# Nanobody mutants against a LuxR-family regulatory protein

Target, a LuxR-family regulatory protein from an unclassified Paenibacillus (possibly a single domain): MLPLISDSLGLTERENEVISGILRGFSNKEMAQALFASPYTVQDHLKSIFLKTGLNSRRELIWQLHIKYSLNS

Starting nanobody, numbered sequentially along the chain: QVQLVETGGGLVQAGGSLRLSCATSGFTLSDRVSGWYRQAPGKERELVASIRSGYGANYADSVKGRFTISRDNAKNTISLEMNSLKPDDTAVYYCNIRRPFGPPSDNWGQGTQVTVSS

The two are predicted to dock like this:
């Protein structure tokens, strides 16, 4: 379910990894460590995620993913 | 069932400016994400700017600082102000409306051609 939603929004594999980290409660710094990237690179991925999803915050992103996952979208 | 009509394209020299307009017909644009996409020959359509009612806009890195998206819900229009145009901006530009966290609508207009000469 989640990969199909991600595909329809045009999210990259790297952006999906960032989304996964957000859902697990990781900070940008923790995601940067896990992804072997800088915190600035993680921030750039977040900006791209917001462009592609049309959402405006981490909280909203988490909420929308929870709704989609819970409703078996 | 929104109908979308893009206008304002044309031929400009590099460094020039254009303002695109998208007339929408149908329901209000409340809690929708309006976007501008572009497609150059032989390339996939790419999202370059989006704006959600009551929120700020988001931009692709390739156009950030040069393009400004806006919308006027009372007039049912979406605009894209393009400054400092480059030959790489040459494409057909399309507007589209979607739900937040949703895919673009299947109702694409014919688009408006932007050609930037060196």
């Amino acid at each position: 379910m989640l990969p199909l939603i991600s595909d329809s929004l045009g999210l990259t594999e790297r952006e999906n990894e960032v989304i996964s980290g957000i859902l697990r409660g990781f900070s940008n710094k923790e995601m940067a460590q896990a992804l072997f990237a800088s915190p600035y690179t993680v921030q750039d991925h977040l900006k791209s995620i917001f462009l592609k999803t049309g959402l405006n915050s981490r909280r909203e992103l988490i909420w929308q993913l929870h709704i989609k996952y819970s409703l078996n979208s | 069932q929104v109908q979308l009509v893009e206008t304002g394209g044309g031929l400009v020299q590099a460094g020039g400016s254009l303002r695109l307009s998208c007339a929408t017909s149908g329901f209000t644009l409340s809690d929708r994400v309006s976007g501008w996409y572009r497609q150059a020959p032989g390339k996939e359509r790419e999202l370059v700017a989006s704006i959600r009612s009551g929120y700020g806009a988001n931009y692709a890195d390739s156009v950030k600082g040069r393009f400004t998206i806006s919308r006027d819900n009372a007039k049912n229009t979406i605009s894209l102000e393009m400054n400092s145009l480059k030959p790489d901006d040459t494409a057909v530009y399309y507007c589209n409306i979607r739900r937040p966290f949703g895919p673009p609508s299947d109702n694409w207009g014919q688009g408006t051609q932007v050609t930037v000469s060196s």

All structures and binding effects described here were computed, and none was measured.

## G56Y

G56, in the binder's CDR2, only grazed target N56. With tyrosine in its place, the mutant came out behind the starting design in the prediction. The ring did rest against target N56, so the added contact did not explain the setback. The starting design remained the incumbent.

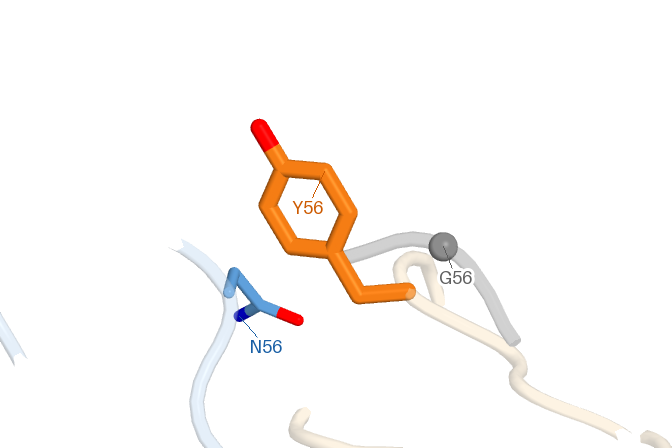
G56Y beside target N56, with the old side chain in gray, the new one in orange and the target in blue. In every panel, a dashed line is a polar contact in that particular model; the text follows the consensus of the predictions, so the two can differ.

## P100T

P100, in CDR3, lightly touched target T53, G54 and L55. Changing it to threonine made the nanobody more likely to bind, by the model, and this mutant became the incumbent.

T100 itself only brushed target I5 and L9, but the whole pose shifted. Binder V33 moved from target G54 to T53, while binder L47 and S50 settled against target K52 and L51, respectively. Binder R52 lost its salt bridge to target E60, and binder Y55 left target N56. Removing proline's backbone constraint may have let the nanobody seat differently.

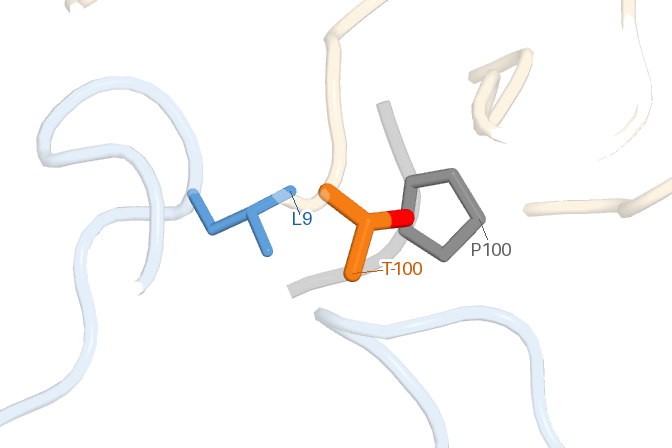
P100T near target L9, with the old binder laid onto the new pose.

## F101H

F101, in CDR3, lay against target I5, L65 and K68. The histidine mutant was expected to be a much weaker binder than the incumbent and was discarded. The model could not place it with confidence. A smaller, more polar ring was probably a poor match for a surface built from aliphatic side chains, including the stem of a lysine.

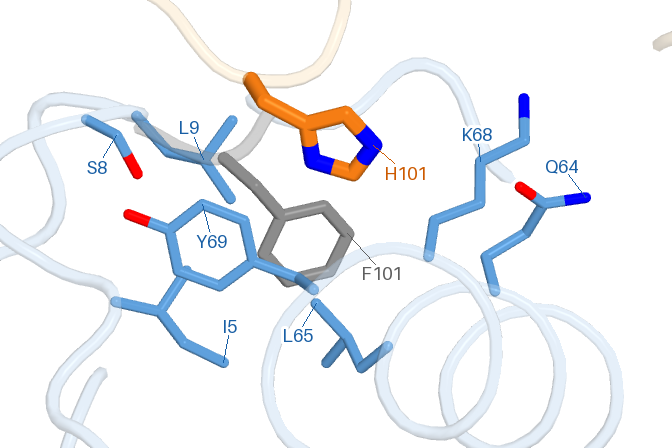
F101H with target I5, S8, L9, Q64, L65, K68 and Y69.

## P103N

P103, further along CDR3, had no consistent contact with the target. Asparagine here came out ahead in the prediction, and the incumbent now carried P100T and P103N.

N103 just reached target G10. Elsewhere, binder V33 regained target G54 and binder R52 recovered its salt bridge to target E60, though R52 gave up a hydrogen bond to the target T53 backbone. Binder Y55 lost target L55 and Q64, and binder D61 came near the like-charged target D44. With such mixed changes, the benefit may have come from a less constrained loop.

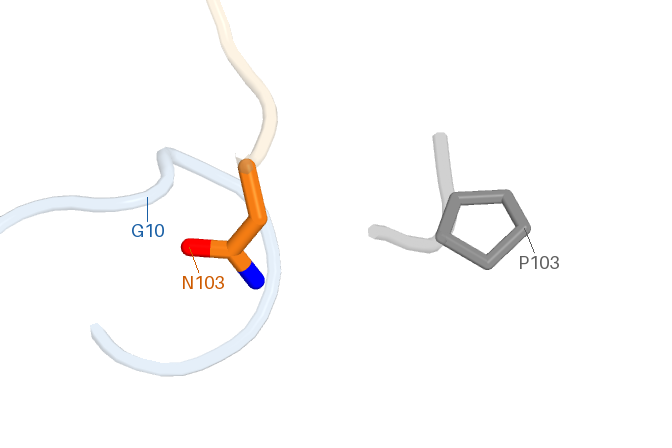
P103N near target G10, with the old binder laid onto the new pose.

## F101I

In the incumbent, binder F101 nestled among target L9, T53, L61, Q64, L65 and K68. Isoleucine left the mutant far less likely to bind, by the model, and was not kept.

I101 formed a backbone-to-backbone hydrogen bond with target T53 and touched target L55, Q64 and K68, but missed L9, L61 and L65. Binder V33, L47 and S50 also lost packing, despite new contacts from binder Y55 and R98. Hydrophobicity alone seemed insufficient, as a short, branched side chain could not span the leucines that the flat ring had reached.

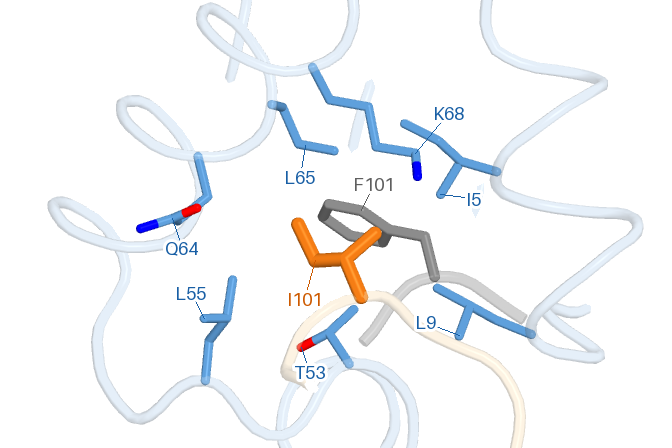
F101I with target I5, L9, T53, L55, Q64, L65 and K68.

## G102A

The backbone of G102, in CDR3, hydrogen-bonded to the backbone of target L9. The alanine mutant finished about level in the prediction, so the incumbent stood.

A102 only skimmed target L9 and G10, without that bond. The salt bridge from binder R52 to target E60 and the contact of binder T100 with target L55 also went, while binder Y55 gained target L55 and N56. These changes may have roughly cancelled.

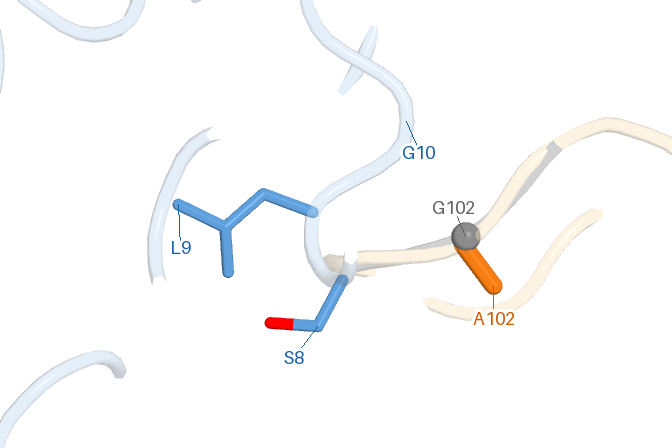
G102A beside target S8, L9 and G10.

## N103W

Binder N103 made only glancing contact with target G10. With tryptophan there, a much weaker binder was expected, and asparagine stayed.

The indole lay against target D7 and S8, and binder F101 and R52 picked up contacts. However, binder R98 lost its hydrogen bond to the target L9 backbone and its packing against target K52, and binder D61 lost a salt bridge to target K47. Accommodating a bulky ring probably pulled the binder away from more valuable interactions.

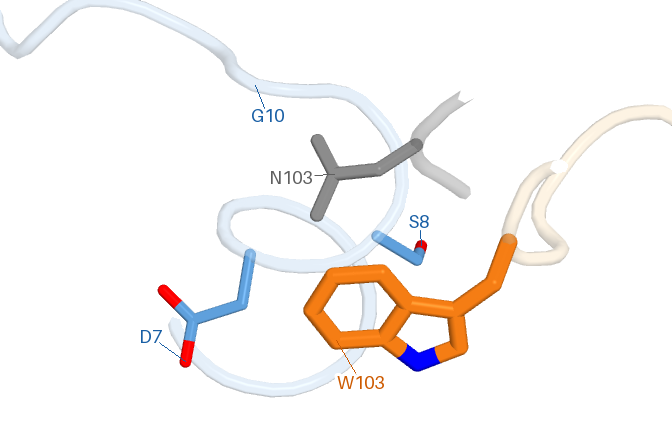
N103W with target D7, S8 and G10.

## V33K

V33, in CDR1, rested on target T53 and G54, where a helix gives way to a loop. Lysine put the mutant far behind the incumbent in the prediction and was dropped. No reliable binding arrangement emerged. A long, charged side chain probably could not fit where compact valine had sat close to the target's backbone.

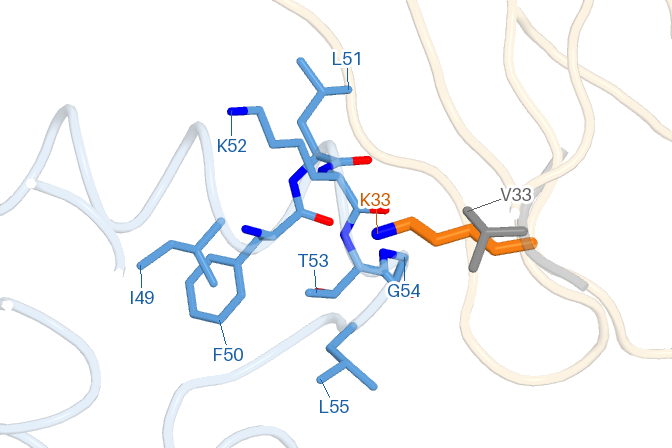
V33K laid onto the earlier design's pose, with target I49, F50, L51, K52, T53, G54 and L55.

## Y55N

Y55, in CDR2, was in marginal contact with target N56 and E60. The asparagine mutant was expected to be a stronger binder and took over as the incumbent, adding Y55N to P100T and P103N.

N55 hydrogen-bonded to both target N56 and E60. Binder R52 traded its salt bridge with target E60 for a hydrogen bond to target Q64, and binder V33 lost target G54. A short amide, able to donate and accept hydrogen bonds, apparently suited this polar patch better than a loosely placed ring.

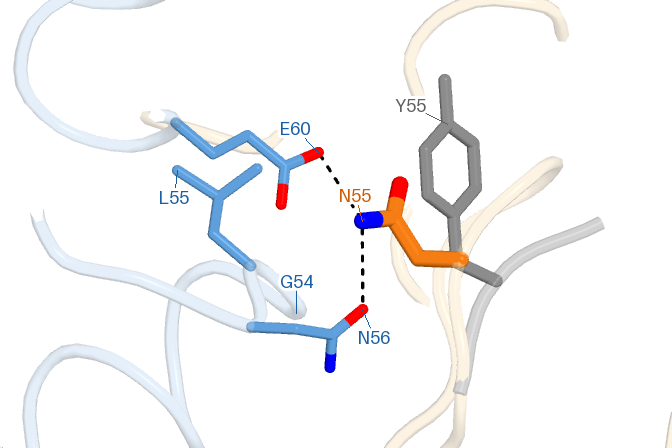
Y55N with target G54, L55, N56 and E60.

## G56P

Binder G56 now made a hydrogen bond through its backbone to target N56. By the model, proline here was about as likely to bind, and the incumbent was unchanged.

P56 kept the bond and leaned against target N56, which also gained a hydrogen bond from binder N58. As with tyrosine earlier, more contact at this position brought no predicted advantage, though the compact proline ring was tolerated.

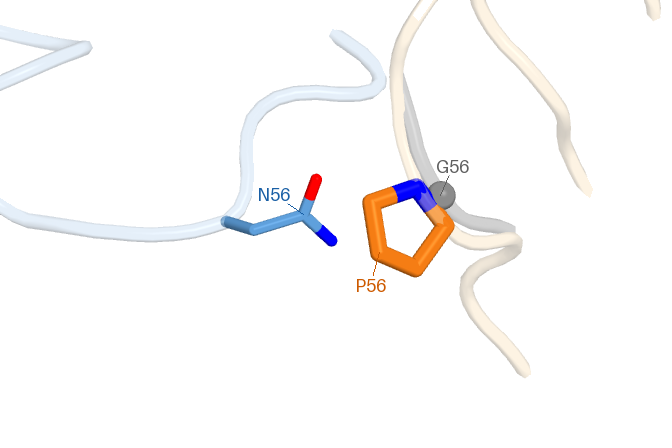
G56P beside target N56.

## R98Y

R98, in CDR3, hydrogen-bonded to the backbone of target L9, G10 and K52 and also lay along K52. The prediction placed the tyrosine mutant far behind, so arginine was retained. How the mutant would dock remained uncertain. Arginine's guanidinium group can donate to several backbone carbonyls at once, and a tyrosine hydroxyl probably could not bridge these separate stretches of the target.

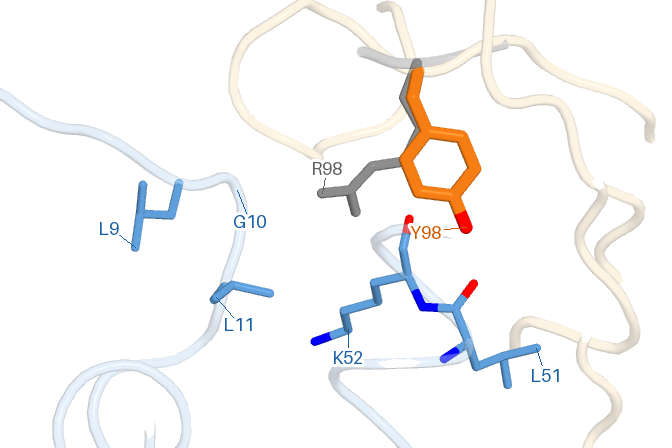
R98Y laid onto the earlier design's pose, with target L9, G10, L11, L51 and K52.

## T100F

By this stage, binder T100 sat against target T53 and L55. Phenylalanine made binding much less likely, by the model, and was rejected. The calculation did not settle on a trustworthy complex. The space beside these target residues was probably too tight for an aromatic ring.

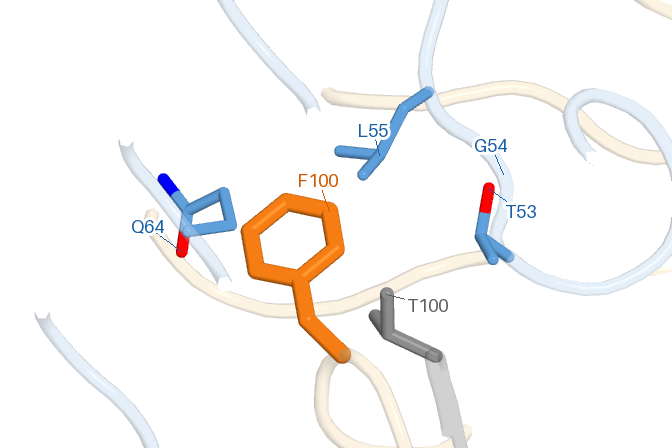
T100F with target T53, G54, L55 and Q64.

## F101W

Binder F101 still occupied the patch formed by target L9, T53, L61, Q64, L65 and K68. Tryptophan was expected to give a far weaker binder, and the incumbent kept phenylalanine.

W101 touched most of the same residues but met target L55 in place of L61. Binder R52 lost its hydrogen bond to target Q64, and binder R98 lost its bond to the target L9 backbone. The larger ring may have sat differently and displaced its neighbors. Together with histidine and isoleucine, it suggested a site selective for size and shape as well as hydrophobicity.

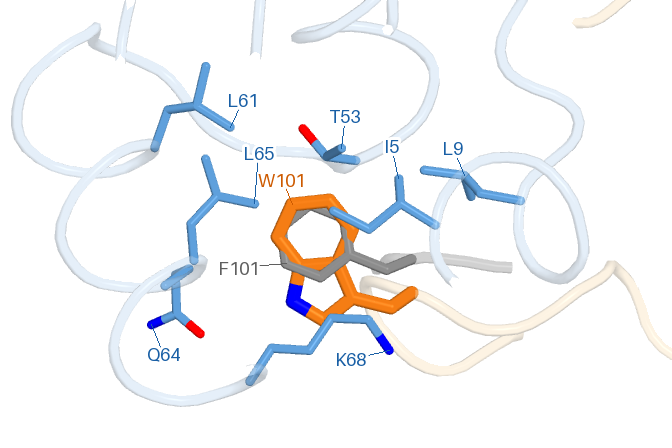
F101W with target I5, L9, T53, L61, Q64, L65 and K68.

## V33P

Binder V33 was in contact with target T53. Mutated to proline, it left the design far behind in the prediction, with no dependable placement on the target, so valine stayed. Proline is similar in size but restricts the backbone and lacks an amide hydrogen, which may have distorted the end of CDR1. With the lysine result, this pointed to a need for a compact side chain on an undisturbed backbone.

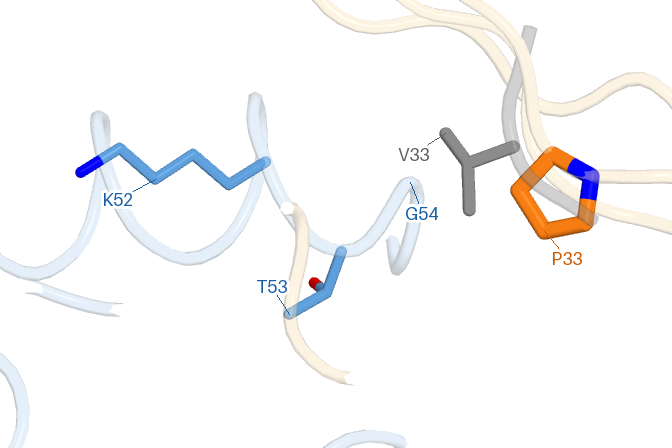
V33P laid onto the earlier design's pose, with target K52, T53 and G54.

## T100S

Serine removed a methyl group from binder T100, which lay against target T53 and L55. This mutant was much less likely to bind, by the model, and was set aside. Its position on the target was poorly defined. Because serine retains the hydroxyl, the methyl probably mattered, either by filling a small space or by shaping the loop through β-branching. Threonine had fared better than proline, phenylalanine and serine, suggesting a narrow fit.

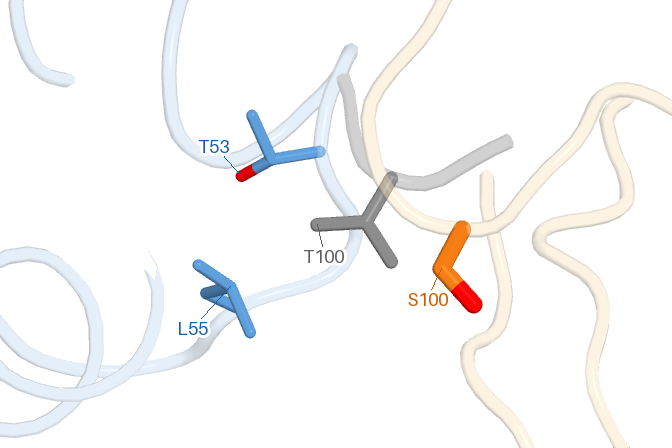
T100S laid onto the earlier design's pose, with target T53 and L55.

## N103T

Binder N103 remained at the fringe of the interface, brushing target G10. With threonine, predicted binding was essentially unchanged, and the incumbent held. T103 made the same faint contact. The position seemed to accept either small polar residue, in preference to rigid proline or bulky tryptophan.

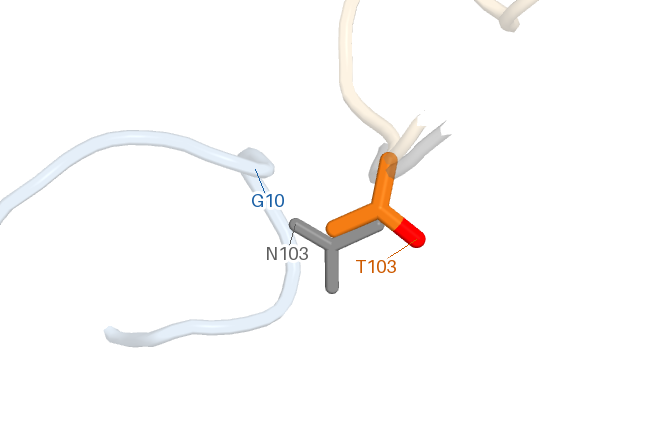
N103T beside target G10.

## S50G

S50, in CDR2, touched target L51 and hydrogen-bonded to its backbone. The glycine mutant came out far behind in the prediction and was not carried forward. The model found no convincing way to dock it. Removing the side chain probably cost both the hydrogen bond and the close fit, and may have loosened the binder's strand.

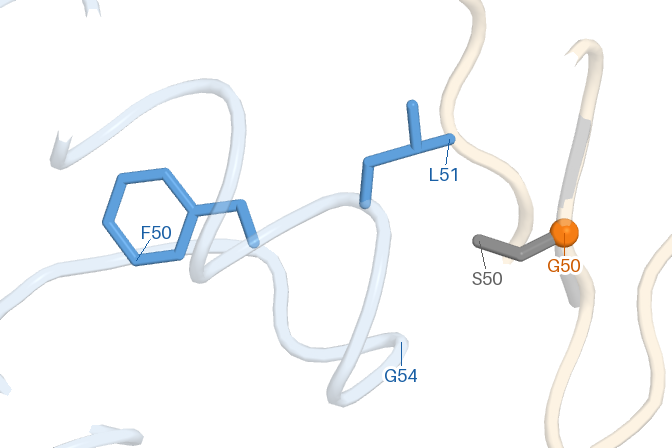
S50G laid onto the earlier design's pose, with target F50, L51 and G54.

## S50Q

Glutamine offered a longer polar side chain in place of binder S50, with its contact and hydrogen bond to target L51. A much weaker binder was expected from this change, and the incumbent remained. No binding geometry could be assigned with confidence. Glutamine can donate hydrogen bonds, but was probably too long for a gap that serine filled and glycine left empty.

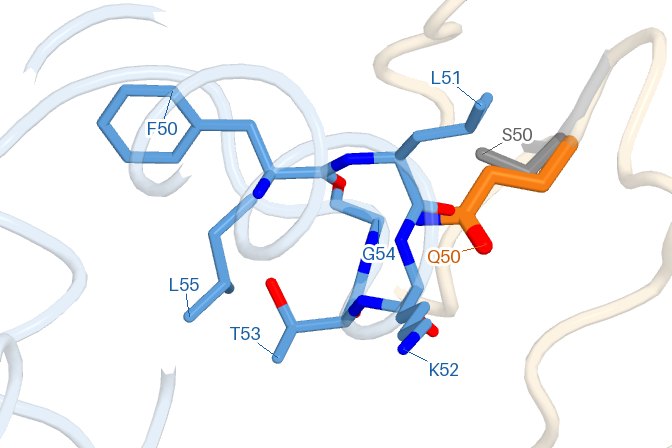
S50Q laid onto the earlier design's pose, with target F50, L51, K52, T53, G54 and L55.

## The final design

The best design carried Y55N, P100T and P103N. It came out far ahead of the start in the prediction, with a confidently modelled interface.

Final sequence: QVQLVETGGGLVQAGGSLRLSCATSGFTLSDRVSGWYRQAPGKERELVASIRSGNGANYADSVKGRFTISRDNAKNTISLEMNSLKPDDTAVYYCNIRRTFGNPSDNWGQGTQVTVSS

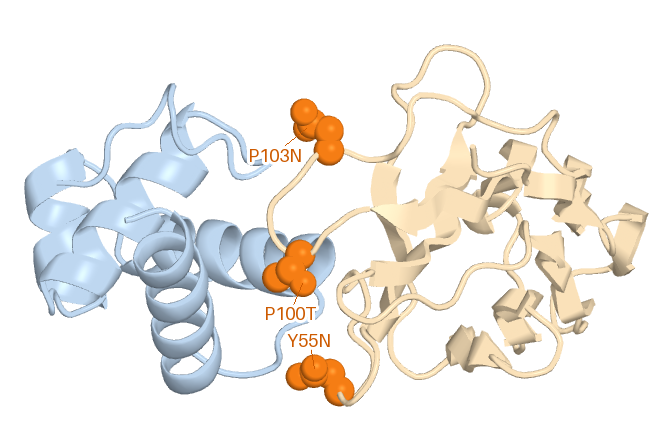
The whole final complex, with the target in pale blue, the binder in pale orange and side chains that differ from the start as orange spheres.

## What this target wants from a binder

The predictions favored a closely fitted CDR3. Binder position 101 needed phenylalanine against target L9, T53, L61, Q64, L65 and K68, with histidine, isoleucine and tryptophan all faring far worse. Position 100 did best with a small, branched threonine against target T53 and L55. Position 98 favored arginine, hydrogen-bonding to the backbone of target L9, G10 and K52.

Around target L51 to T53, the model preferred compact side chains: valine at binder 33 and a hydrogen-bonding serine at 50. The polar patch at target N56 and E60 favored a short amide at binder 55. Binder L47, R52, N58 and D61 also contributed modelled contacts, including a salt bridge from D61 to target K47, but were never mutated.

There was some latitude at binder 56 (glycine or proline), 102 (glycine or alanine) and 103 (asparagine or threonine). The predictions argued against large aromatics at 56, 100 and 103, proline at 33, 100 and 103, long side chains at 33 and 50, and trimming S50 or T100. Added contact was not enough by itself, and the favored side chains were those that appeared to fit the available space while preserving the hydrogen bonds to the target's backbone.